Side-chain changes in a minibinder against a DinB-like protein

An arginine on one helix of the target, a bacterial DinB-like domain-containing protein, marks the binding site. An aspartate lies one turn along, and nearby runs a long, proline-rich stretch of loops and short helices. The binder is a 65-residue minibinder with three helices. All structures and outcomes here are computed rather than measured, with effects on binding judged from how the predicted interfaces score.

Target sequence: MNWTELLKNEIEHTYTVTEGLLDLVEDDSLDWKPCAENNWMTTGQLLRHITDACGAAIRGFVTGDWGLPEGVEFSDLPPEEMLPPAEKLPTIERVARAKELLAMDKKLALDMLAQCDESALANNIANAPWDSSEMVLGHRLLQMIDHLSQHKGQLFYYLKLQGKPVHTGHLWGA

Starting binder: FIVNLLIAILANLLSQSTDPEERRQLKESIRQLYEVWMDPDEETRDAAIRAAIKLIKEVRARRAQ

Computed backbone of the complex, before any changes:
């Protein structure tokens, strides 16, 4: 198994599980959060973050296009502002919109992976805007899939805490 | 990606601000970014992003004094 096969399989699996979990979320629970503490995302904030946790970042690594206007760099942002508190993240008003955006993000992830040859994935160093670690492009893409997988696990837990009938099969895609 | 990040940064700065004019500027920038997130017009989106980054830098510079 090479980088291309591994990454494609992980994308397909992770998005499939996340899509299945979104089917269990109701619009009237989007303002819900586990407790009143400042550092908890609401369900709506979590869903909106899920829609750009993977594919949008994969595009950034593959193409250099992070969504910044021409002539603007990440270094134009103060470093202390790059990791704002989770309770400041924007929200989303409807689960249906999150489903649409997640589907678009999956397509983006797969389209960007298709632009990479195996040699680039295995050998090209791709630096992230948020850290100085040197990693090969394939590893950076795997990190973004893992990022989405972490938040899908968070969503699973949110659903359990809300009393939804979720079980291990929903988490694993069974 | 960048629009959601900028909204979060501006919202954090707003929560720390006590100056009425600074608060007005931060709220307006957040509103603009929410609008362009729903509207795919690239020119309008880029203008909102540039304005937000400029405002973030100005707020940080004032606080460093």

In the starting model, the binder's Asn4 hydrogen bonds to that arginine and aspartate, target Arg48 and Asp52, and its first helix lies along the proline-rich stretch. The second helix sets Trp37 against target Arg48, and the third follows the target from Gly67 to Glu81. Every change is made in the binder, and each variant is built on and compared with the working design, the best so far.

Q: What does Pro40Arg do in the loop between the binder's second and third helices?

A: It is predicted to be helpful, and Arg40 enters the working design. Neither proline nor arginine keeps a consistent contact with the target here, so the contacts do not explain the gain.

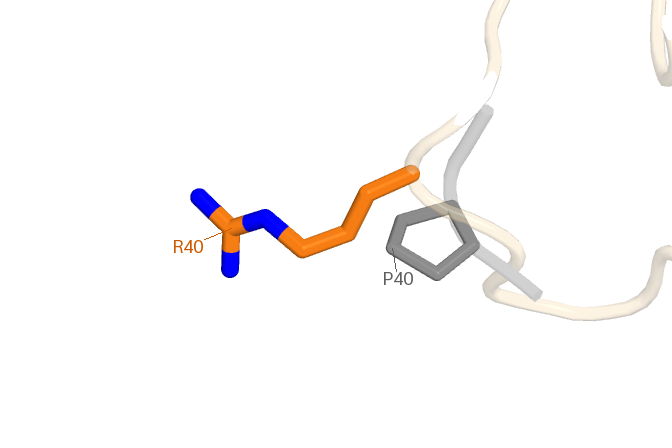
Pro40Arg, with the old side chain gray and the new one orange; target residues, blue in close-ups, are too distant to be drawn here. The close-ups each come from a single predicted structure, whose polar contacts are dashed; the text follows the consensus of the predictions, so the two can differ.

Q: How does Tyr34Asp, in the second helix, fare?

A: It is predicted to be harmless, and the working design stays as it is. Tyrosine rests against target Arg48 and Pro90 and hydrogen bonds to the backbone of Thr91. Aspartate trades these for a salt bridge to Arg48, while the binder's Asn4 stops packing against that arginine. The charge pair may roughly repay what is lost.

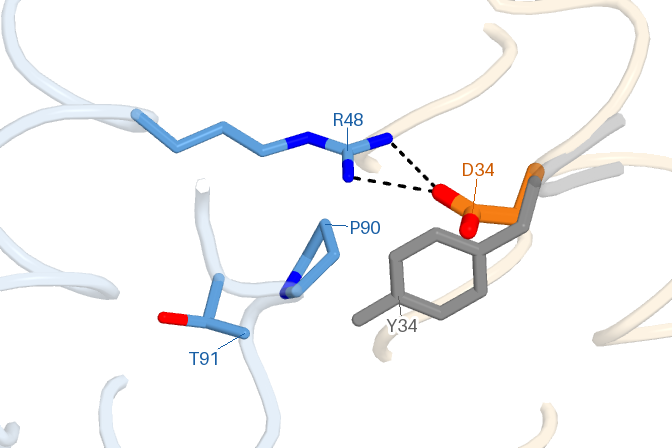
Tyr34Asp beside target Arg48, Pro90 and Thr91.

Q: What follows from Phe1Met at the N-terminus together with Asn12Gln in the first helix?

A: The variant scores below the working design and is dropped. Met1 keeps the contact with target Trp66, adds Ala57 and makes a backbone hydrogen bond to Asp52. Gln12 keeps target Pro85 and also reaches Lys88. These added contacts do not account for the decline, and the pair alone cannot show which change is responsible.

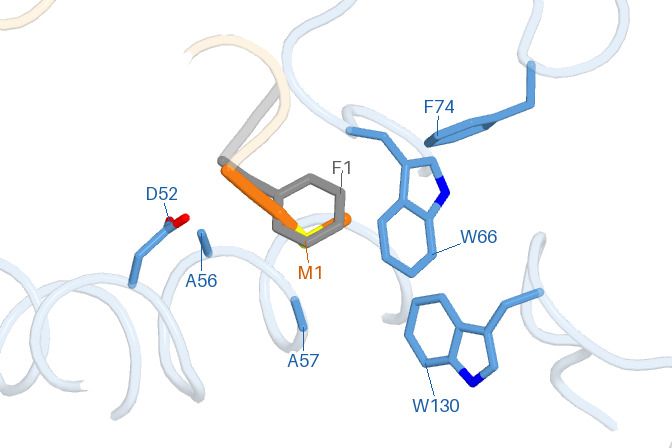
Phe1Met among target Asp52, Ala56, Ala57, Trp66, Phe74 and Trp130.

Q: What happens with Ala11Ser and Ser15Asp, both in the first helix?

A: The pair is predicted to be tolerated, but is not kept. Ser11 lies against target Lys88 as alanine does, and Asp15 turns a glancing contact with that lysine into a salt bridge. The binder's Asn12 also reaches Lys88, while its Asn4 loses packing with target Arg48. A salt bridge to a loop lysine may be worth little because water competes for both charges.

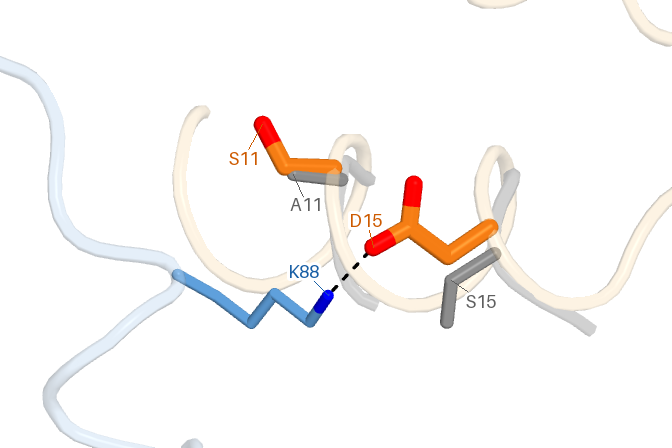
Ala11Ser and Ser15Asp next to target Lys88.

Q: How do Ile9Lys in the first helix and Met38Trp in the second compare?

A: Together they are predicted to be harmful and are discarded. Ile9 sits against target Glu81 and Pro84, whereas lysine only grazes Glu80. Met38 meets target Leu101, whereas tryptophan only brushes Arg97. Binder contacts with target Val72, Leu77 and Lys88 also slip. Lost nonpolar packing is a likely cause, at either position or both.

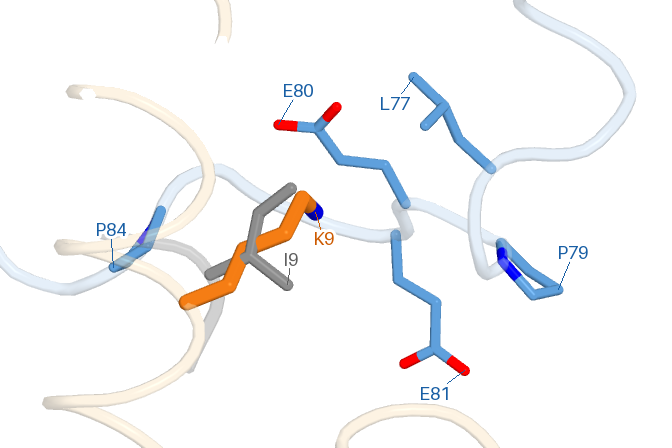
Ile9Lys near target Leu77, Pro79, Glu80, Glu81 and Pro84.

Q: What about Leu5Phe in the first helix with Met38Val in the second?

A: This variant scores far below the working design, which stands. Leu5 normally nestles against target Met82 and Pro84, and Met38 against target Leu101. With both changed, the binder cannot be placed reliably on the target, so there are no new contacts to interpret.

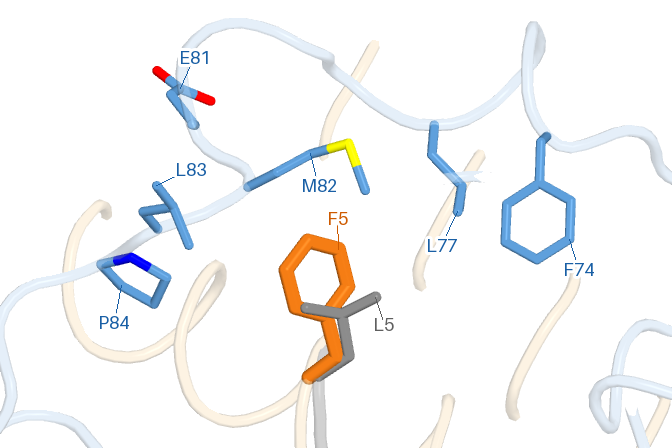
Leu5Phe with target Phe74, Leu77, Met82, Leu83 and Pro84.

Q: What does Phe1Met do by itself?

A: It scores level with the working design, so Phe1 stays. Met1 retains target Trp66, adds Ala56 and Ala57, and hydrogen bonds through the backbone to Asp52, while the binder's Leu6 loses target Leu77. This points to Asn12Gln, alone or in combination, as the liability in the earlier pair.

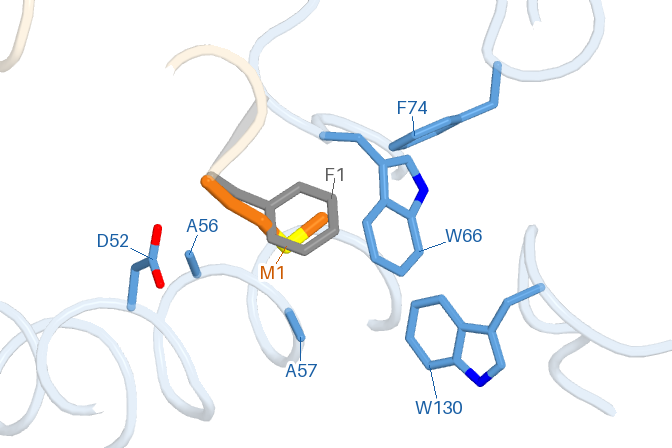
Phe1Met with target Asp52, Ala56, Ala57, Trp66, Phe74 and Trp130.

Q: What is the effect of Asn4His in the first helix and Lys57His in the third?

A: They are predicted to be severely damaging and are rejected. Asn4 hydrogen bonds to target Arg48 and Asp52, and Lys57 forms a salt bridge with target Asp76. The variant yields no trustworthy model of the complex. Histidine is bulkier than asparagine and, unlike lysine, mostly uncharged, so either replacement could be at fault.

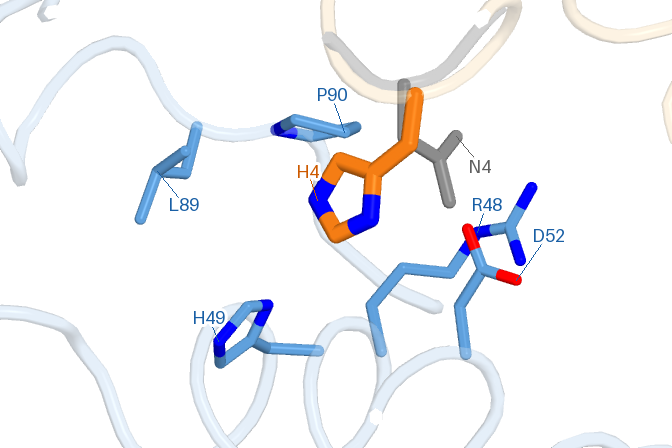
Asn4His among target Arg48, His49, Asp52, Leu89 and Pro90.

Q: What if Asn4Glu is combined with Arg45Gln in the third helix?

A: The combination scores below the working design and is set aside. Glu4 hydrogen bonds to target His49 in place of Arg48 and Asp52, and brings its negative charge close to that of Asp52. Gln45 loses arginine's hydrogen bond to the backbone of target Gly67. Charge repulsion is a plausible cause, but cannot be separated from the lost bonds.

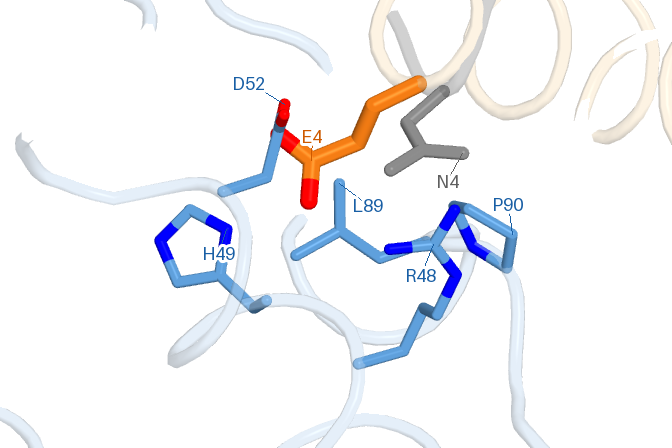
Asn4Glu beside target Arg48, His49, Asp52, Leu89 and Pro90.

Q: How does the binder respond to Tyr34Ile in the second helix and Arg60Met in the third?

A: The changes are predicted to be harmful, and neither is kept. Ile34 gives up tyrosine's contacts with target Arg48, Pro90 and Thr91 and makes no lasting ones of its own. Met60 still lies against target Pro78 and Glu81 and adds Glu80, but cannot form arginine's salt bridge to Glu81. Both positions lose a polar interaction, which may explain the decline.

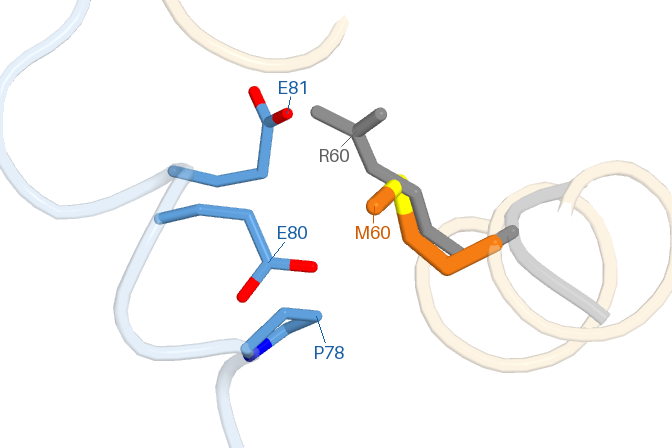
Arg60Met next to target Pro78, Glu80 and Glu81.

Q: What results from pairing Tyr34Asp with Arg45Tyr?

A: The pair is predicted to be advantageous, and both changes join the working design. Asp34 again swaps tyrosine's contacts for a salt bridge to target Arg48. Tyr45 only skims target Gly67, where arginine makes a hydrogen bond. Elsewhere, the binder's Phe1 gains target Asp52 and Trp130, and its Met38 takes over target Ile92 from Trp37, while some packing at target Arg48 and Val72 is lost. Since Tyr34Asp alone is neutral, Tyr45 appears to matter, by itself or with Asp34, perhaps by shifting how the binder sits.

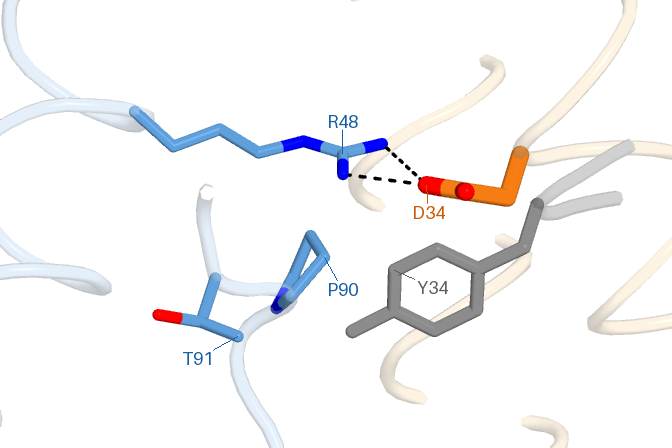
Tyr34Asp with target Arg48, Pro90 and Thr91.

Q: Where do Asn12Gln and the loop change Arg40Met leave the design?

A: The variant scores below the working design and is dropped. Gln12 touches target Pro85 and Lys88 just as Asn12 now does. Arg40 has come to rest against target Met104, a contact Met40 lacks, and the binder's Met38 loses target Ile92. Gln12 is again part of a losing pair, which casts suspicion on it without isolating it.

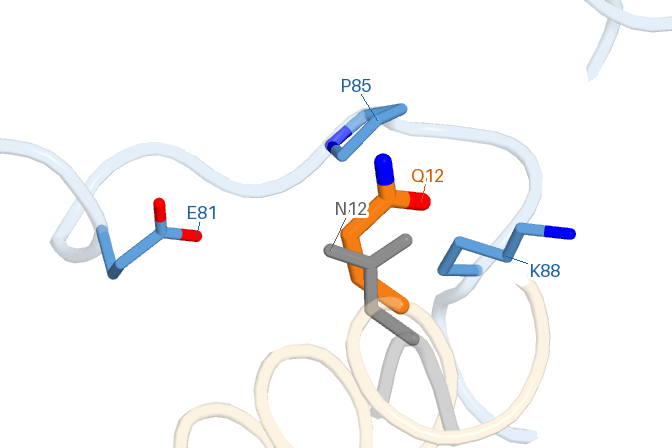
Asn12Gln near target Glu81, Pro85 and Lys88.

Q: What comes of Asp39Tyr at the end of the second helix and Arg50Trp in the third?

A: They are predicted to be damaging and are not adopted. Asp39 has no regular target partner, and Tyr39 hardly reaches target Arg97. Trp50 covers target Pro69, Gly71 and Val72 but lacks arginine's hydrogen bond to the Glu70 backbone. The binder's Met38 moves to target Leu101, losing Ile92 and a backbone hydrogen bond to Arg97. These losses may outweigh the gains, which include a salt bridge from binder Arg40 to target Asp65.

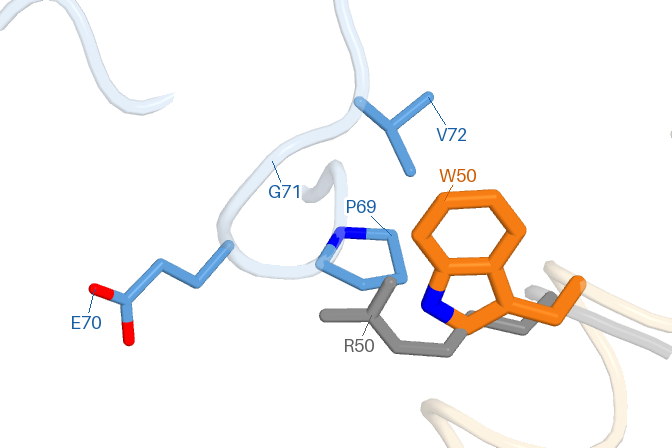
Arg50Trp alongside target Pro69, Glu70, Gly71 and Val72.

Q: How does Asp46Tyr, in the third helix, perform?

A: It is predicted to be harmless, and Asp46 remains. Tyrosine keeps the contact with target Pro69 and adds Leu68. The binder's Met38 again exchanges target Ile92 and Arg97 for Leu101, and its Arg40 approaches the like charge of target Arg59. Gains and losses seem to cancel.

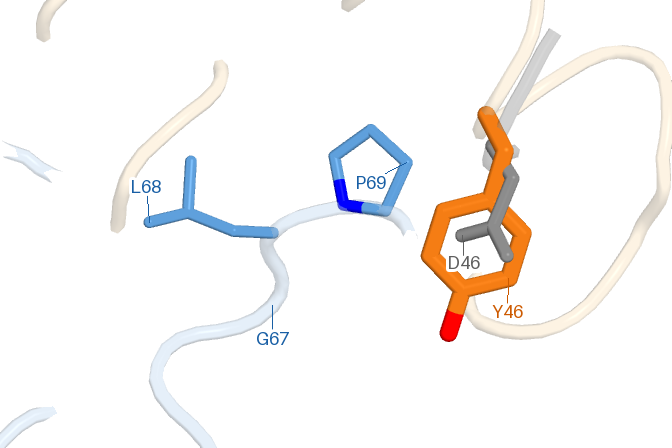
Asp46Tyr beside target Gly67, Leu68 and Pro69.

Q: What does Leu5Phe do on its own?

A: It scores about the same as the working design and is not carried forward. The ring meets target Pro78 and Leu83 instead of Met82 and Pro84. Binder neighbours gain contacts with target Leu77 and Pro78, while Phe1 loses target Phe74 and Trp130. The steep fall of the earlier pair may therefore involve Met38Val, although the working design has changed since then.

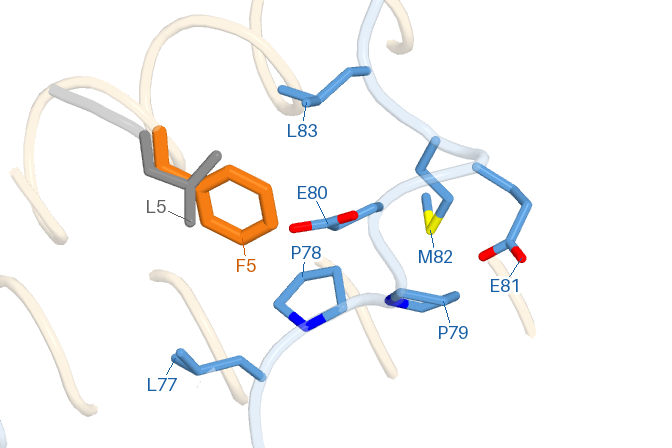
Leu5Phe along the target stretch from Leu77 to Leu83.

Q: What is the outcome of Arg60Tyr, late in the third helix?

A: The change is predicted to be tolerated, and Arg60 is retained. Arginine now forms salt bridges with target Glu80 and Glu81. Tyrosine keeps the packing against target Pro78 and hydrogen bonds to Glu81, while the binder's Ile53 loses target Leu77. A ring with a polar tip can apparently stand in for the charge.

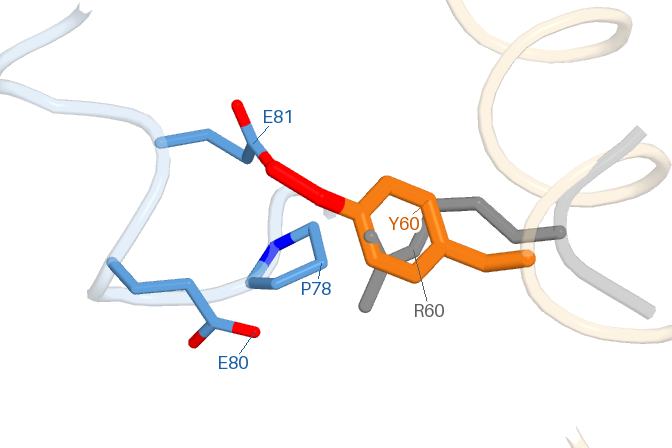
Arg60Tyr with target Pro78, Glu80 and Glu81.

Q: How do Asp39Asn and Arg50Gln fare together?

A: They score on a par with the working design, which is unchanged. Position 39 still has no stable partner. Gln50 stays against target Pro69 but loses the hydrogen bond to the Glu70 backbone. That bond thus looks dispensable, and its loss alone probably does not explain the result with Trp50.

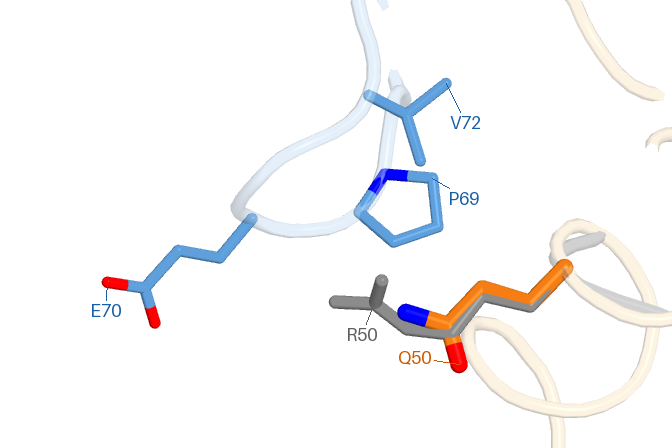
Arg50Gln near target Pro69, Glu70 and Val72.

Q: What happens with Asp34Asn in the second helix and Asp46Ala in the third?

A: This pair is predicted to be harmful, so both aspartates stay. Asn34 reduces the salt bridge with target Arg48 to a hydrogen bond, while Ala46 still touches target Pro69. Among other shifts, the binder's Phe1 loses target Asp52 and Trp130, and its Met38 loses target Ile92. The missing charge at position 34 is a reasonable suspect, though neither change is tested alone.

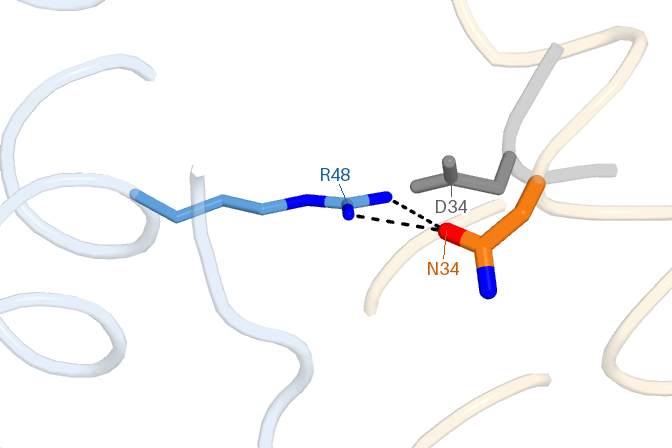
Asp34Asn beside target Arg48.

Q: What does Phe1Met do when joined by Lys54Arg in the third helix?

A: The variant scores above the working design and replaces it. Met1 keeps target Trp66 and the backbone hydrogen bond to Asp52, but gives up Phe74 and Trp130. Neither lysine nor arginine at position 54 stays in touch with the target. The contacts do not explain the gain, and although Phe1Met alone is neutral in an earlier design, neither change is isolated in this one.

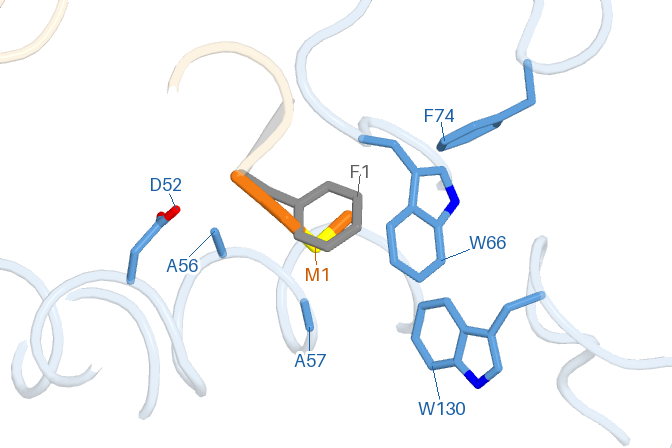
Phe1Met near target Asp52, Ala56, Ala57, Trp66, Phe74 and Trp130.

The best design overall carries Phe1Met, Tyr34Asp, Pro40Arg, Arg45Tyr and Lys54Arg. It scores far above the starting binder, and its interface is predicted with confidence.

Final binder: MIVNLLIAILANLLSQSTDPEERRQLKESIRQLDEVWMDRDEETYDAAIRAAIRLIKEVRARRAQ

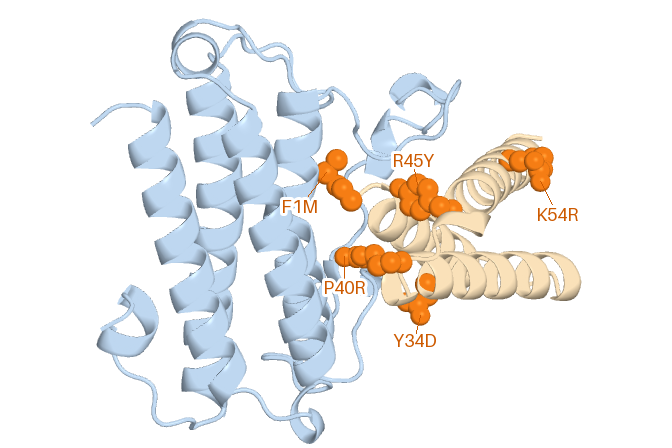
The whole final complex, with the target pale blue, the binder pale orange and the side chains that differ from the start as orange spheres.

The predictions favor a binder that meets target Arg48 and Asp52 with compact polar side chains. Binder Asn4 hydrogen bonds to both, Trp37 lies against both, and Asp34 pairs with the arginine's charge. Tyrosine at position 34 does about as well when position 45 is arginine, but Asp34 with Tyr45 scores higher. In the final model, that tyrosine hydrogen bonds to the backbone of target Gly67.

Around this polar centre, the models favor nonpolar packing. The binder places methionine or phenylalanine at position 1 against target Trp66, Leu5 against target Met82 and Pro84, Ile9 against target Glu81, and Met38 against target Ile92 and Arg97. Its Ile49, Ile53 and Ile56 line target Pro69, Leu77 and Pro78. At the acidic edge, binder Lys57 pairs with target Asp76, and arginine or tyrosine at position 60 gives target Glu81 a polar partner.

The predictions disfavor variants with histidine or glutamate at binder position 4, lysine at 9, glutamine at 12, isoleucine or asparagine at 34, valine or tryptophan at 38, tryptophan at 50, histidine at 57 or methionine at 60. Each comes with a second change, so these are cautions rather than individual verdicts. The steepest falls occur in pairs that replace Asn4 and Lys57, or Leu5 and Met38, which makes these the side chains to be most wary of disturbing.